# Editing a nanobody against the UPF0102 protein DCE41_20520

The target is DCE41_20520, a UPF0102 family protein from Cytophagales; the sequence used may represent a single domain.

Target sequence: MGDQQKTGNQGEVLAQTFLERKGYTLEAKNYRYGKGEIDLVMRAADGWLVFVEVKARKNDFYGNPEQFVSRNQIRQIQKAAEGYLENNGWTPKIRFDIVAILLTNPPQLEHLEDAF

Starting nanobody (VHH): QVQLVETGGGLVQAGGSLRLSCAASGRTSSINFMAWFRQAPGTEREFVALISGLGVAIYADSVKGRFVISRDNDKNMAYLQMNSLKSEDTAIYYCGAGLSLRSGGLRSPEGIDYWGQGTQVTVSS

Predicted complex (target, then binder):
Amino acid sequence: MGDQQKTGNQGEVLAQTFLERKGYTLEAKNYRYGKGEIDLVMRAADGWLVFVEVKARKNDFYGNPEQFVSRNQIRQIQKAAEGYLENNGWTPKIRFDIVAILLTNPPQLEHLEDAF
Amino acid sequence: QVQLVETGGGLVQAGGSLRLSCAASGRTSSINFMAWFRQAPGTEREFVALISGLGVAIYADSVKGRFVISRDNDKNMAYLQMNSLKSEDTAIYYCGAGLSLRSGGLRSPEGIDYWGQGTQVTVSS
């Protein structure tokens, strides 16, 4: 709980900074709707509304192939995105991205656009 | 510069399982992700699964919960475990490798920089 939350918070800061350098702007952080949560809601430079799941881990395990977003988590994220659209304005230009982070020094980041 | 070789295809009854392997050789340090696509006769090559360098897996909706992609970084291998196979899974399965994790390329053949020759998977009823 504590270590995982610290890793997640560190990863969210890194992901936001990384995306902002790519021209994204933050619209919401840790957006909750019902039981769903979206780590970052960003606006891409091309105008797409991007719902971002951040997957951060420590550098104890190289190339862990089982690191993925579960089907249940995807449903919860998609439901929260529907809530965001209802409350903040509907648009057809939406995308769900993953930012994966290995917390090495320096951190290694991957940005998987349109991941689900 | 990168060569990909698929193995593990074959004939299997519906409900059965197969495990595909993809061996990468050459300049493998440049690979950012490995993926599986498939193509049935008369169709376009369709995305099946992808695994990133940091181990994030992405699946097509049609295979979620049945297929598992994994990799072995030390051996430059990617694997596709296919369970609960259906007749509609019959296709040539292609391993792909991409050099960039860019928008519009991950789920589409245009995002793949190197292709294997493919391995046939046939699921009989």
């Amino acid at each position: 709980m504590g270590d995982q939350q610290k890793t997640g918070n560190q990863g969210e800061v890194l992901a936001q900074t990384f995306l902002e350098r790519k021209g994204y702007t933050l619209e919401a952080k840790n957006y909750r709707y019902g039981k769903g949560e979206i780590d970052l809601v960003m606006r891409a430079a091309d105008g797409w509304l991007v719902f971002v799941e951040v997957k951060a881990r420590k550098n104890d395990f190289y190339g862990n192939p089982e690191q993925f977003v579960s089907r249940n988590q995807i449903r919860q994220i998609q439901k929260a995105a529907e809530g965001y659209l209802e409350n903040n304005g509907w648009t057809p230009k939406i995308r769900f991205d993953i930012v994966a982070i290995l917390l090495t020094n320096p951190p290694q980041l991957e940005h998987l656009e349109d991941a689900f | 510069q990168v060569q990909l070789v698929e193995t593990g295809g074959g004939l299997v009854q519906a409900g059965g399982s197969l495990r595909l392997s993809c061996a990468a050789s050459g300049r493998t340090s440049s690979i950012n992700f490995m993926a599986w696509f498939r193509q049935a006769p008369g169709t376009e090559r369709e995305f099946v699964a992808l695994i990133s360098g940091l181990g994030v897996a992405i699946y097509a909706d049609s295979v979620k919960g049945r297929f598992v992609i994994s990799r072995d970084n030390d051996k430059n291998m990617a694997y596709l475990q296919m369970n609960s196979l259906k007749s509609e899974d019959t296709a040539i399965y292609y391993c792909g490798a991409g050099l960039s994790l860019r928008s519009g390329g991950l789920r589409s053949p245009e995002g793949i920089d190197y292709w294997g020759q493919g391995t046939q998977v046939t699921v009989s009823s």

The site centres on strands near the target's C-terminus, where nonpolar I98, A100, L102 and L112 lie alongside acidic E110. It extends to the following loop, including E113 and A115, and to Q67 in a helix. The starting binder engages it through CDR2 and CDR3.

All structures and effects on binding described here come from prediction, not laboratory measurement. Residues are numbered sequentially along each chain, without an antibody numbering scheme. Each step edits the binder and is compared with the reference, the best design up to that point.

## Step 1: L50I, S52V and V56L

Predicted binding after these CDR2 edits is much weaker. In the reference, binder S52 hydrogen-bonds to target E110, V56 rests against target I98 and L112, and L50 only grazes target L112. The variant has no reliable pose. Valine cannot supply the serine's side-chain hydrogen bond, a plausible cost, but the edits cannot be separated.

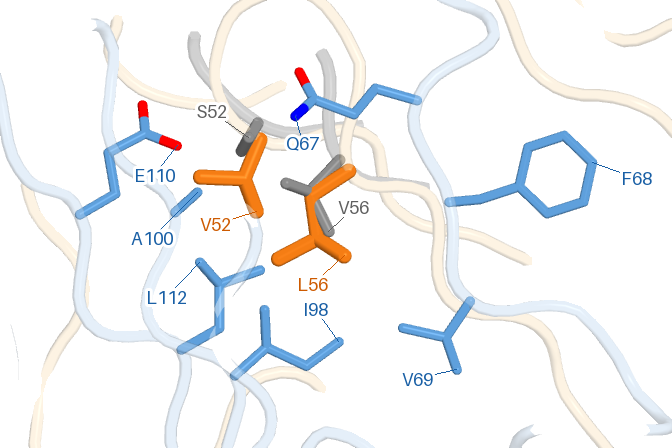
V56L and S52V laid onto the earlier pose near target I98, E110 and L112, with old side chains gray, new ones orange and target residues blue. The close-ups each come from a single predicted structure, whose polar contacts are dashed; the text follows the consensus of the predictions, so the two can differ.

## Step 2: I58V and S103A

In terms of predicted binding, this pair is a step backward. Binder I58 in CDR2 lies against target L112 and A115, while S103 in CDR3 hydrogen-bonds to target E113. The edits remove a methyl group and a hydroxyl, respectively. Either loss could matter, but the variant's placement is too uncertain to tell.

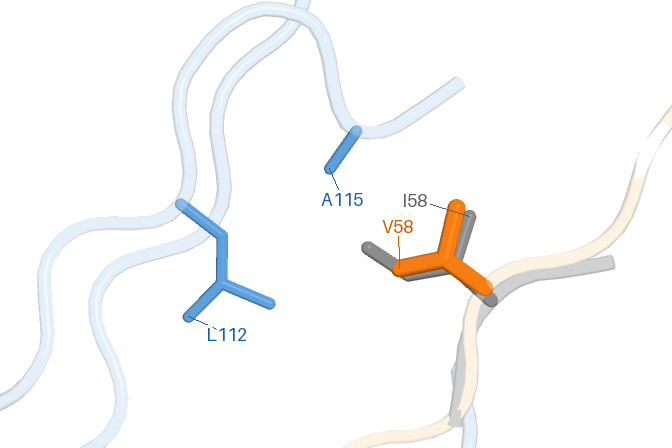
I58V with target L112 and A115.

## Step 3: I58A and L101S

The call for I58A with L101S is that predicted binding is down. Both original side chains touch target L112, and binder L101 in CDR3 also meets target E110. Shortening both probably leaves less nonpolar surface against L112, although no dependable pose confirms this.

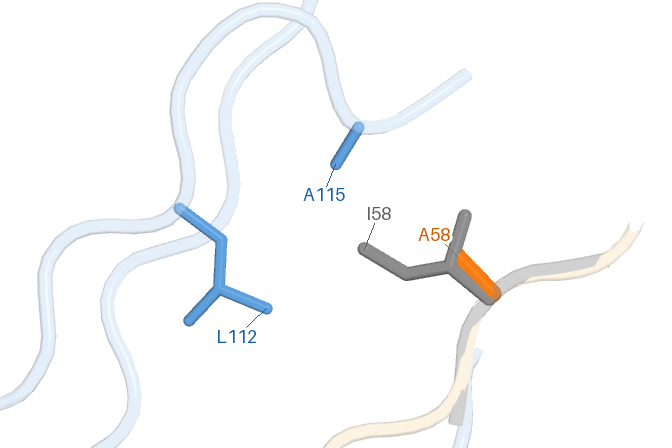
I58A laid onto the earlier pose beside target L112 and A115.

## Step 4: L54R

Predicted binding after L54R is far weaker. Binder L54 in CDR2 sits against target A100, L102 and E110, and its backbone hydrogen-bonds to target R57 and E110. The arginine variant cannot be placed with confidence. A charged group is probably ill suited to this largely nonpolar patch, even with a glutamate nearby.

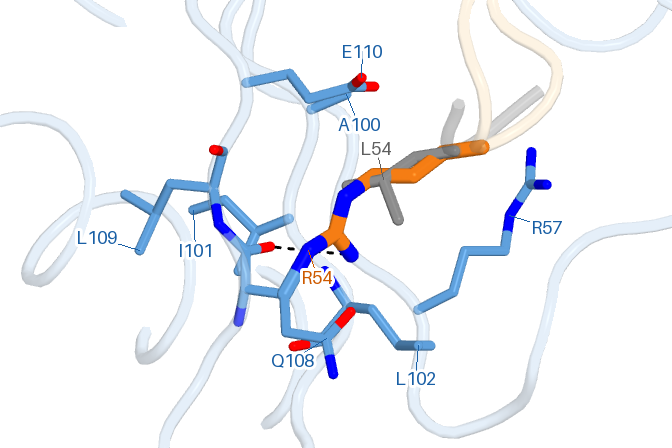
L54R with target R57, A100, L102 and E110.

## Step 5: G55S and L106I

For predicted binding, these edits are neither a clear gain nor a loss. Binder G55 makes a backbone hydrogen bond with target Q67, whereas serine only brushes target R57. In CDR3, I106 touches target L112 as leucine does, and S103 loses some contact with target E113. The starting design remains the reference.

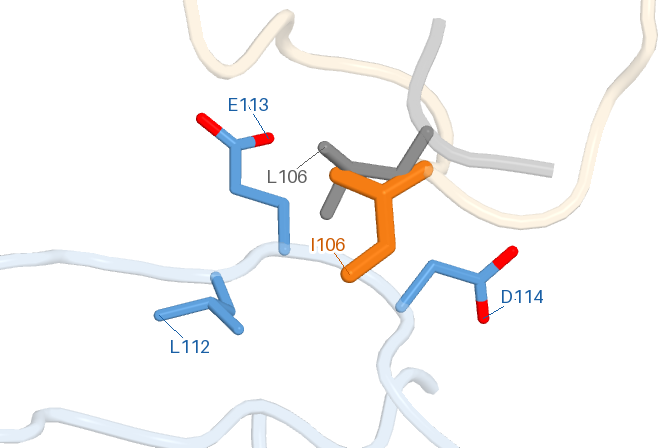
L106I with target L112, E113 and D114.

## Step 6: G105R and L106V

The call for this CDR3 pair is that predicted binding is up. Binder G105 has no steady contact, but arginine reaches target D114 and forms a salt bridge. V106 retains the contact with target L112 and adds a backbone hydrogen bond with target E113, while binder R107 settles against target A115 and F116.

These gains appear to outweigh the packing lost between binder V56, L101 and S103 and target I98, E110 and E113, respectively. Neither edit can be credited alone, and both enter the reference.

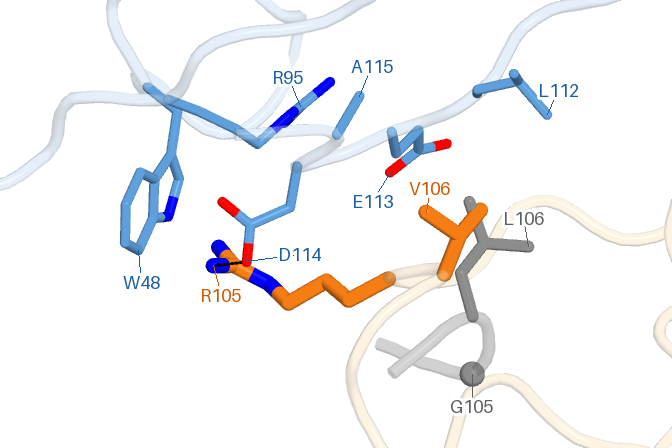
L106V and G105R with target L112, E113, D114 and A115.

## Step 7: S52K and G104R

Predicted binding after these edits is much weaker. Binder S52 hydrogen-bonds to target E110 and touches L112, while G104 in CDR3 makes only fleeting contact with target E113. Positive charges might seem suited to these glutamates, yet no reliable pose emerges. One or both long side chains may not fit.

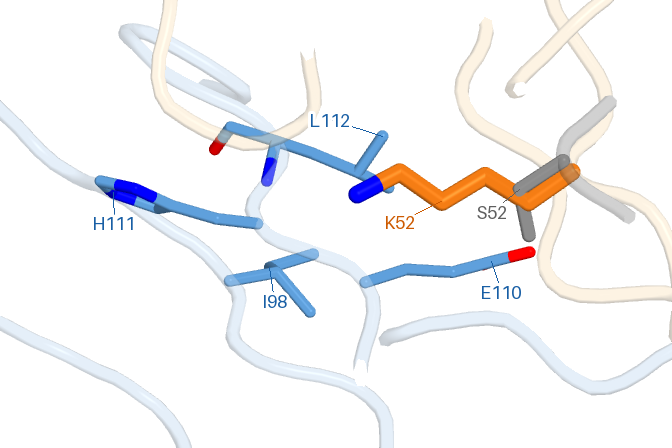
S52K laid onto the earlier pose near target E110, H111 and L112.

## Step 8: S52Q

In terms of predicted binding, S52Q alone is a large step backward. Glutamine can donate hydrogen bonds, but the variant has no trustworthy pose in which to replace serine's bond to target E110. Together with the valine and lysine variants, this suggests that binder position 52 needs a side chain that is both small and polar.

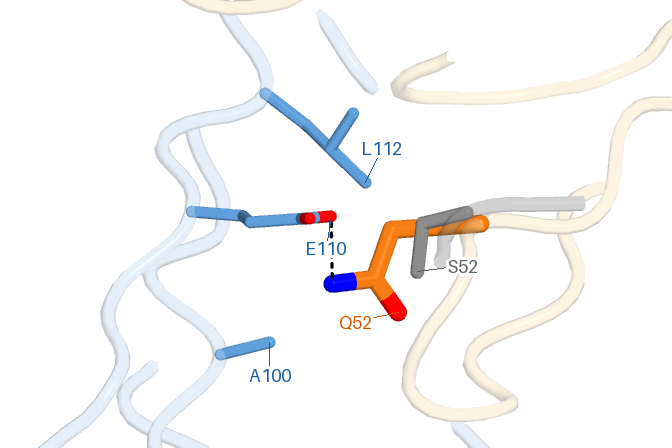
S52Q with target A100, E110 and L112.

## Step 9: L101T, R102E and G111S

The call for these CDR3 edits is that predicted binding is up. None of the replaced residues has a steady target contact in the reference. Binder E102 now forms a salt bridge with target K22 and lies against F18, T101 skims target L109 through H111, and S111 stays clear of the target. Binder V56 and I58 regain contact with target I98 and L112, respectively.

Reversing the charge near a lysine is a plausible source of the gain, though it is not tested alone. All three edits are carried forward.

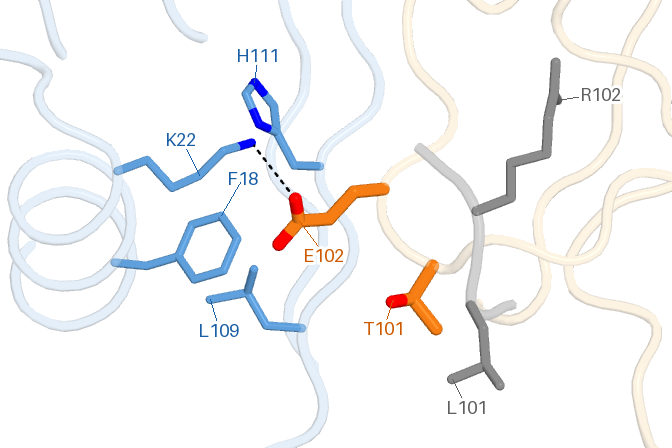
R102E and L101T near target F18, K22, L109 and H111, with the old binder laid onto the new pose.

## Step 10: V56I and V106L

Predicted binding after this pair is stronger. Binder V56 touches target I98 and L112; the larger isoleucine exchanges I98 for K55, Q67 and A100, and may fill the space better. Restoring leucine at binder position 106 preserves contact with target L112 but loses the backbone bond to E113.

Elsewhere, binder T101 hydrogen-bonds to the backbone of target H111 and touches L112, and the backbone of framework D61 bonds to target R71. Both edits join the reference.

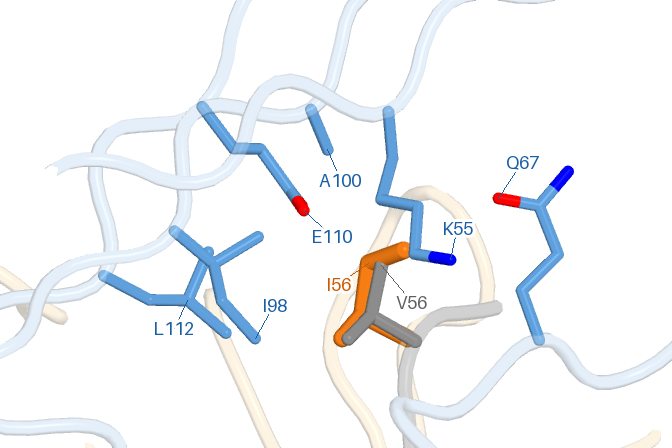
V56I with target K55, Q67, I98, A100 and L112.

## Step 11: A57L, I58V and L106F

For predicted binding, this combination is a major step backward. Binder L57 keeps alanine's backbone bond with target Q67 and adds contact with F68. F106 spreads from target L112 onto D114 and A115, but V58 only grazes target A115, which isoleucine contacts steadily.

Binder D61 loses its bond to target R71. Binder T101 trades its side-chain bond to target H111 for a backbone one and leaves L112. The added bulk may shift the binder, so new contacts need not mean a better fit.

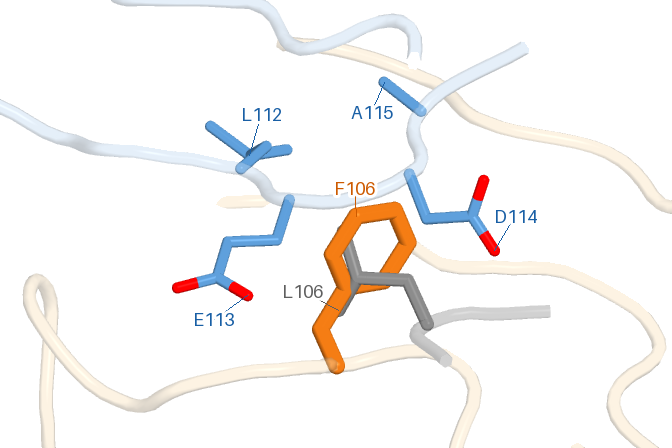
L106F with target L112, E113, D114 and A115.

## Step 12: L106I

The call for L106I is that predicted binding is down. Both isomers touch target L112, so the local contacts do not explain the result. Nearby, binder T101 loses a backbone bond with target E113, and E102 moves away from target H111 and the like-charged E113. Branching next to the backbone may reshape CDR3, but any cost seems to depend on context, since isoleucine and valine are tolerated with other edits in steps 5 and 6.

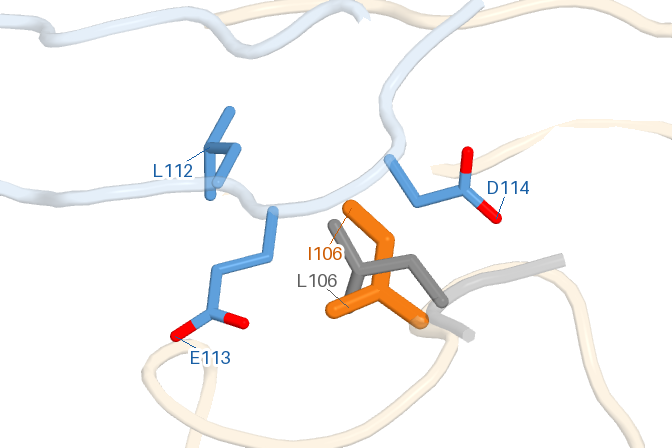
L106I beside target L112, E113 and D114.

## Step 13: L54F

Predicted binding after L54F is stronger. Phenylalanine keeps leucine's contacts with target A100, Q108, L109 and E110, including the backbone bond to E110. It also reaches target L102 and F61 and forms a backbone hydrogen bond with F61.

Target Y62 now touches binder I51 and bonds to the backbones of binder S52 and G53, although binder I56 loses target K55. The ring appears to fill the nonpolar patch and help seat the target's F61–Y62 loop against CDR2. This variant becomes the reference.

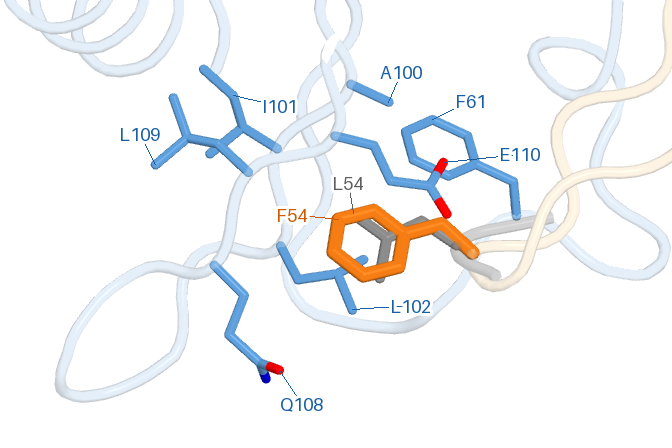
L54F with target F61, A100, L102, Q108, L109 and E110.

## Step 14: E102Y

In terms of predicted binding, E102Y is a large step backward. Binder E102 pairs with target K22 and rests against H111, while tyrosine merely brushes target E113. In CDR2, I51 and S52 lose target Y62 and G55 loses its bond to target Q67, despite some new contacts elsewhere. The salt bridge seems to be worth more than any relief from placing glutamate near target E113.

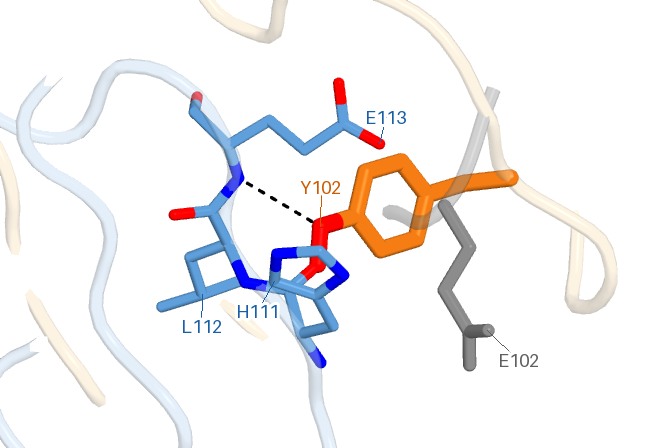
E102Y near target H111, L112 and E113, with the old binder laid onto the new pose.

## Step 15: I56V and G104I

The call for this pair is that predicted binding is sharply down. Valine at binder position 56 keeps target F61 and L112 but no longer reaches A100. I104, like glycine, only skims target E113 and D114. Binder T101 loses its hydrogen bonds to target H111 and E113 and its contact with L112. Poorer filling at position 56, lost flexibility at 104, or both may be responsible.

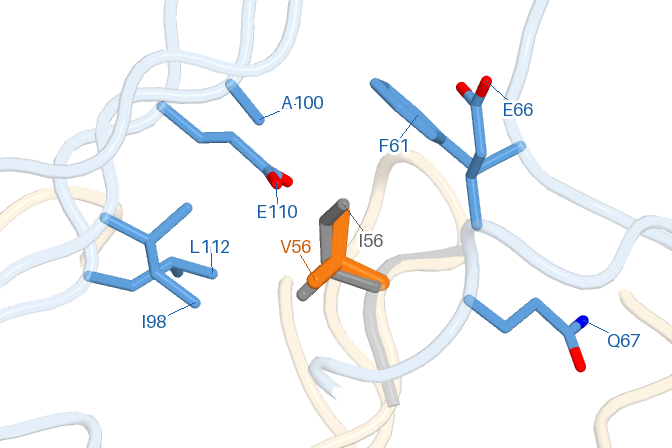
I56V with target F61, I98, A100 and L112.

## Step 16: F54Y and G55D

Predicted binding after these edits is much weaker. Binder Y54 retains phenylalanine's contacts along the target strands but loses target F61. D55 lacks glycine's backbone bond to target Q67 and only grazes N64, P65 and Q67. Binder residues 51–53 also lose target Y62. The added hydroxyl or carboxylate may displace the target's loop, but their effects are not separated.

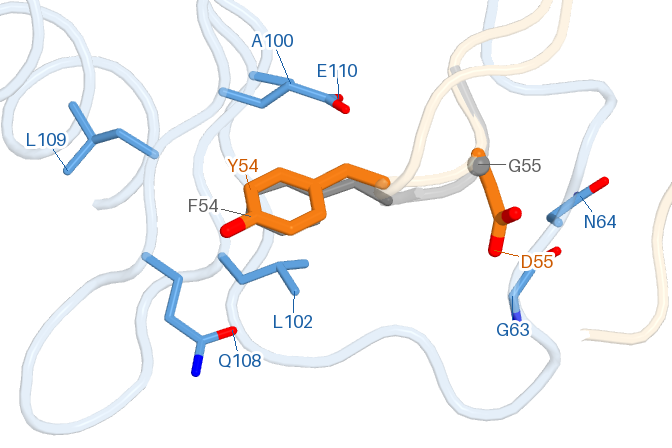
F54Y and G55D with target G63, N64, A100, L102 and E110.

## The final design

The best design is the step 13 variant, with a confidently modelled interface and much stronger predicted binding than the start. It carries L54F, V56I, L101T, R102E, G105R and G111S, with position 106 back at leucine.

Final sequence: QVQLVETGGGLVQAGGSLRLSCAASGRTSSINFMAWFRQAPGTEREFVALISGFGIAIYADSVKGRFVISRDNDKNMAYLQMNSLKSEDTAIYYCGAGLSTESGRLRSPESIDYWGQGTQVTVSS

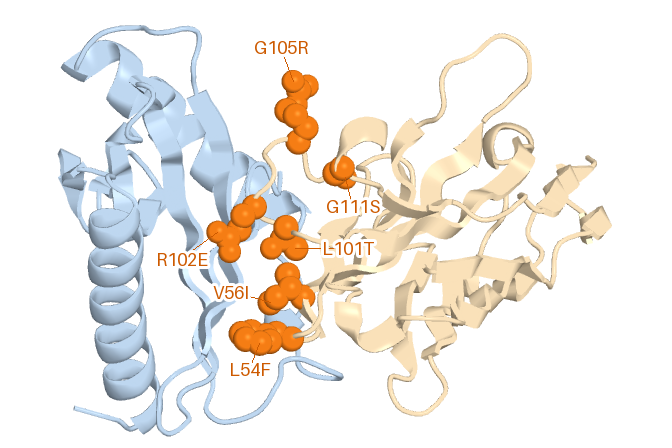
The final complex, with the target pale blue, the binder pale orange and side chains that differ from the start as orange spheres.

## What the target wants from a binder

In CDR2, the predictions favor a small serine at 52 for target E110 and phenylalanine at 54 for target F61, A100 and L102. Isoleucine at 56 covers target F61, A100 and L112, and isoleucine at 58 meets target A115, though neither is tested alone. Backbone bonds from this loop hold target Y62 and Q67.

In CDR3, they favor threonine at 101 for the target's H111–E113 backbone, glutamate at 102 for target K22, and leucine over isoleucine at 106 against target L112. Binder R107 holds target D114 through F116 and supplies the final salt bridge to D114; R105 is retained but has no steady contact in the final model.

The predictions argue against enlarging binder position 52, placing arginine at 54 or giving up the acid at 102. Evidence from combined edits also cautions against shortening 56 or 58, pairing tyrosine at 54 with aspartate at 55, and putting bulky side chains in place of G104.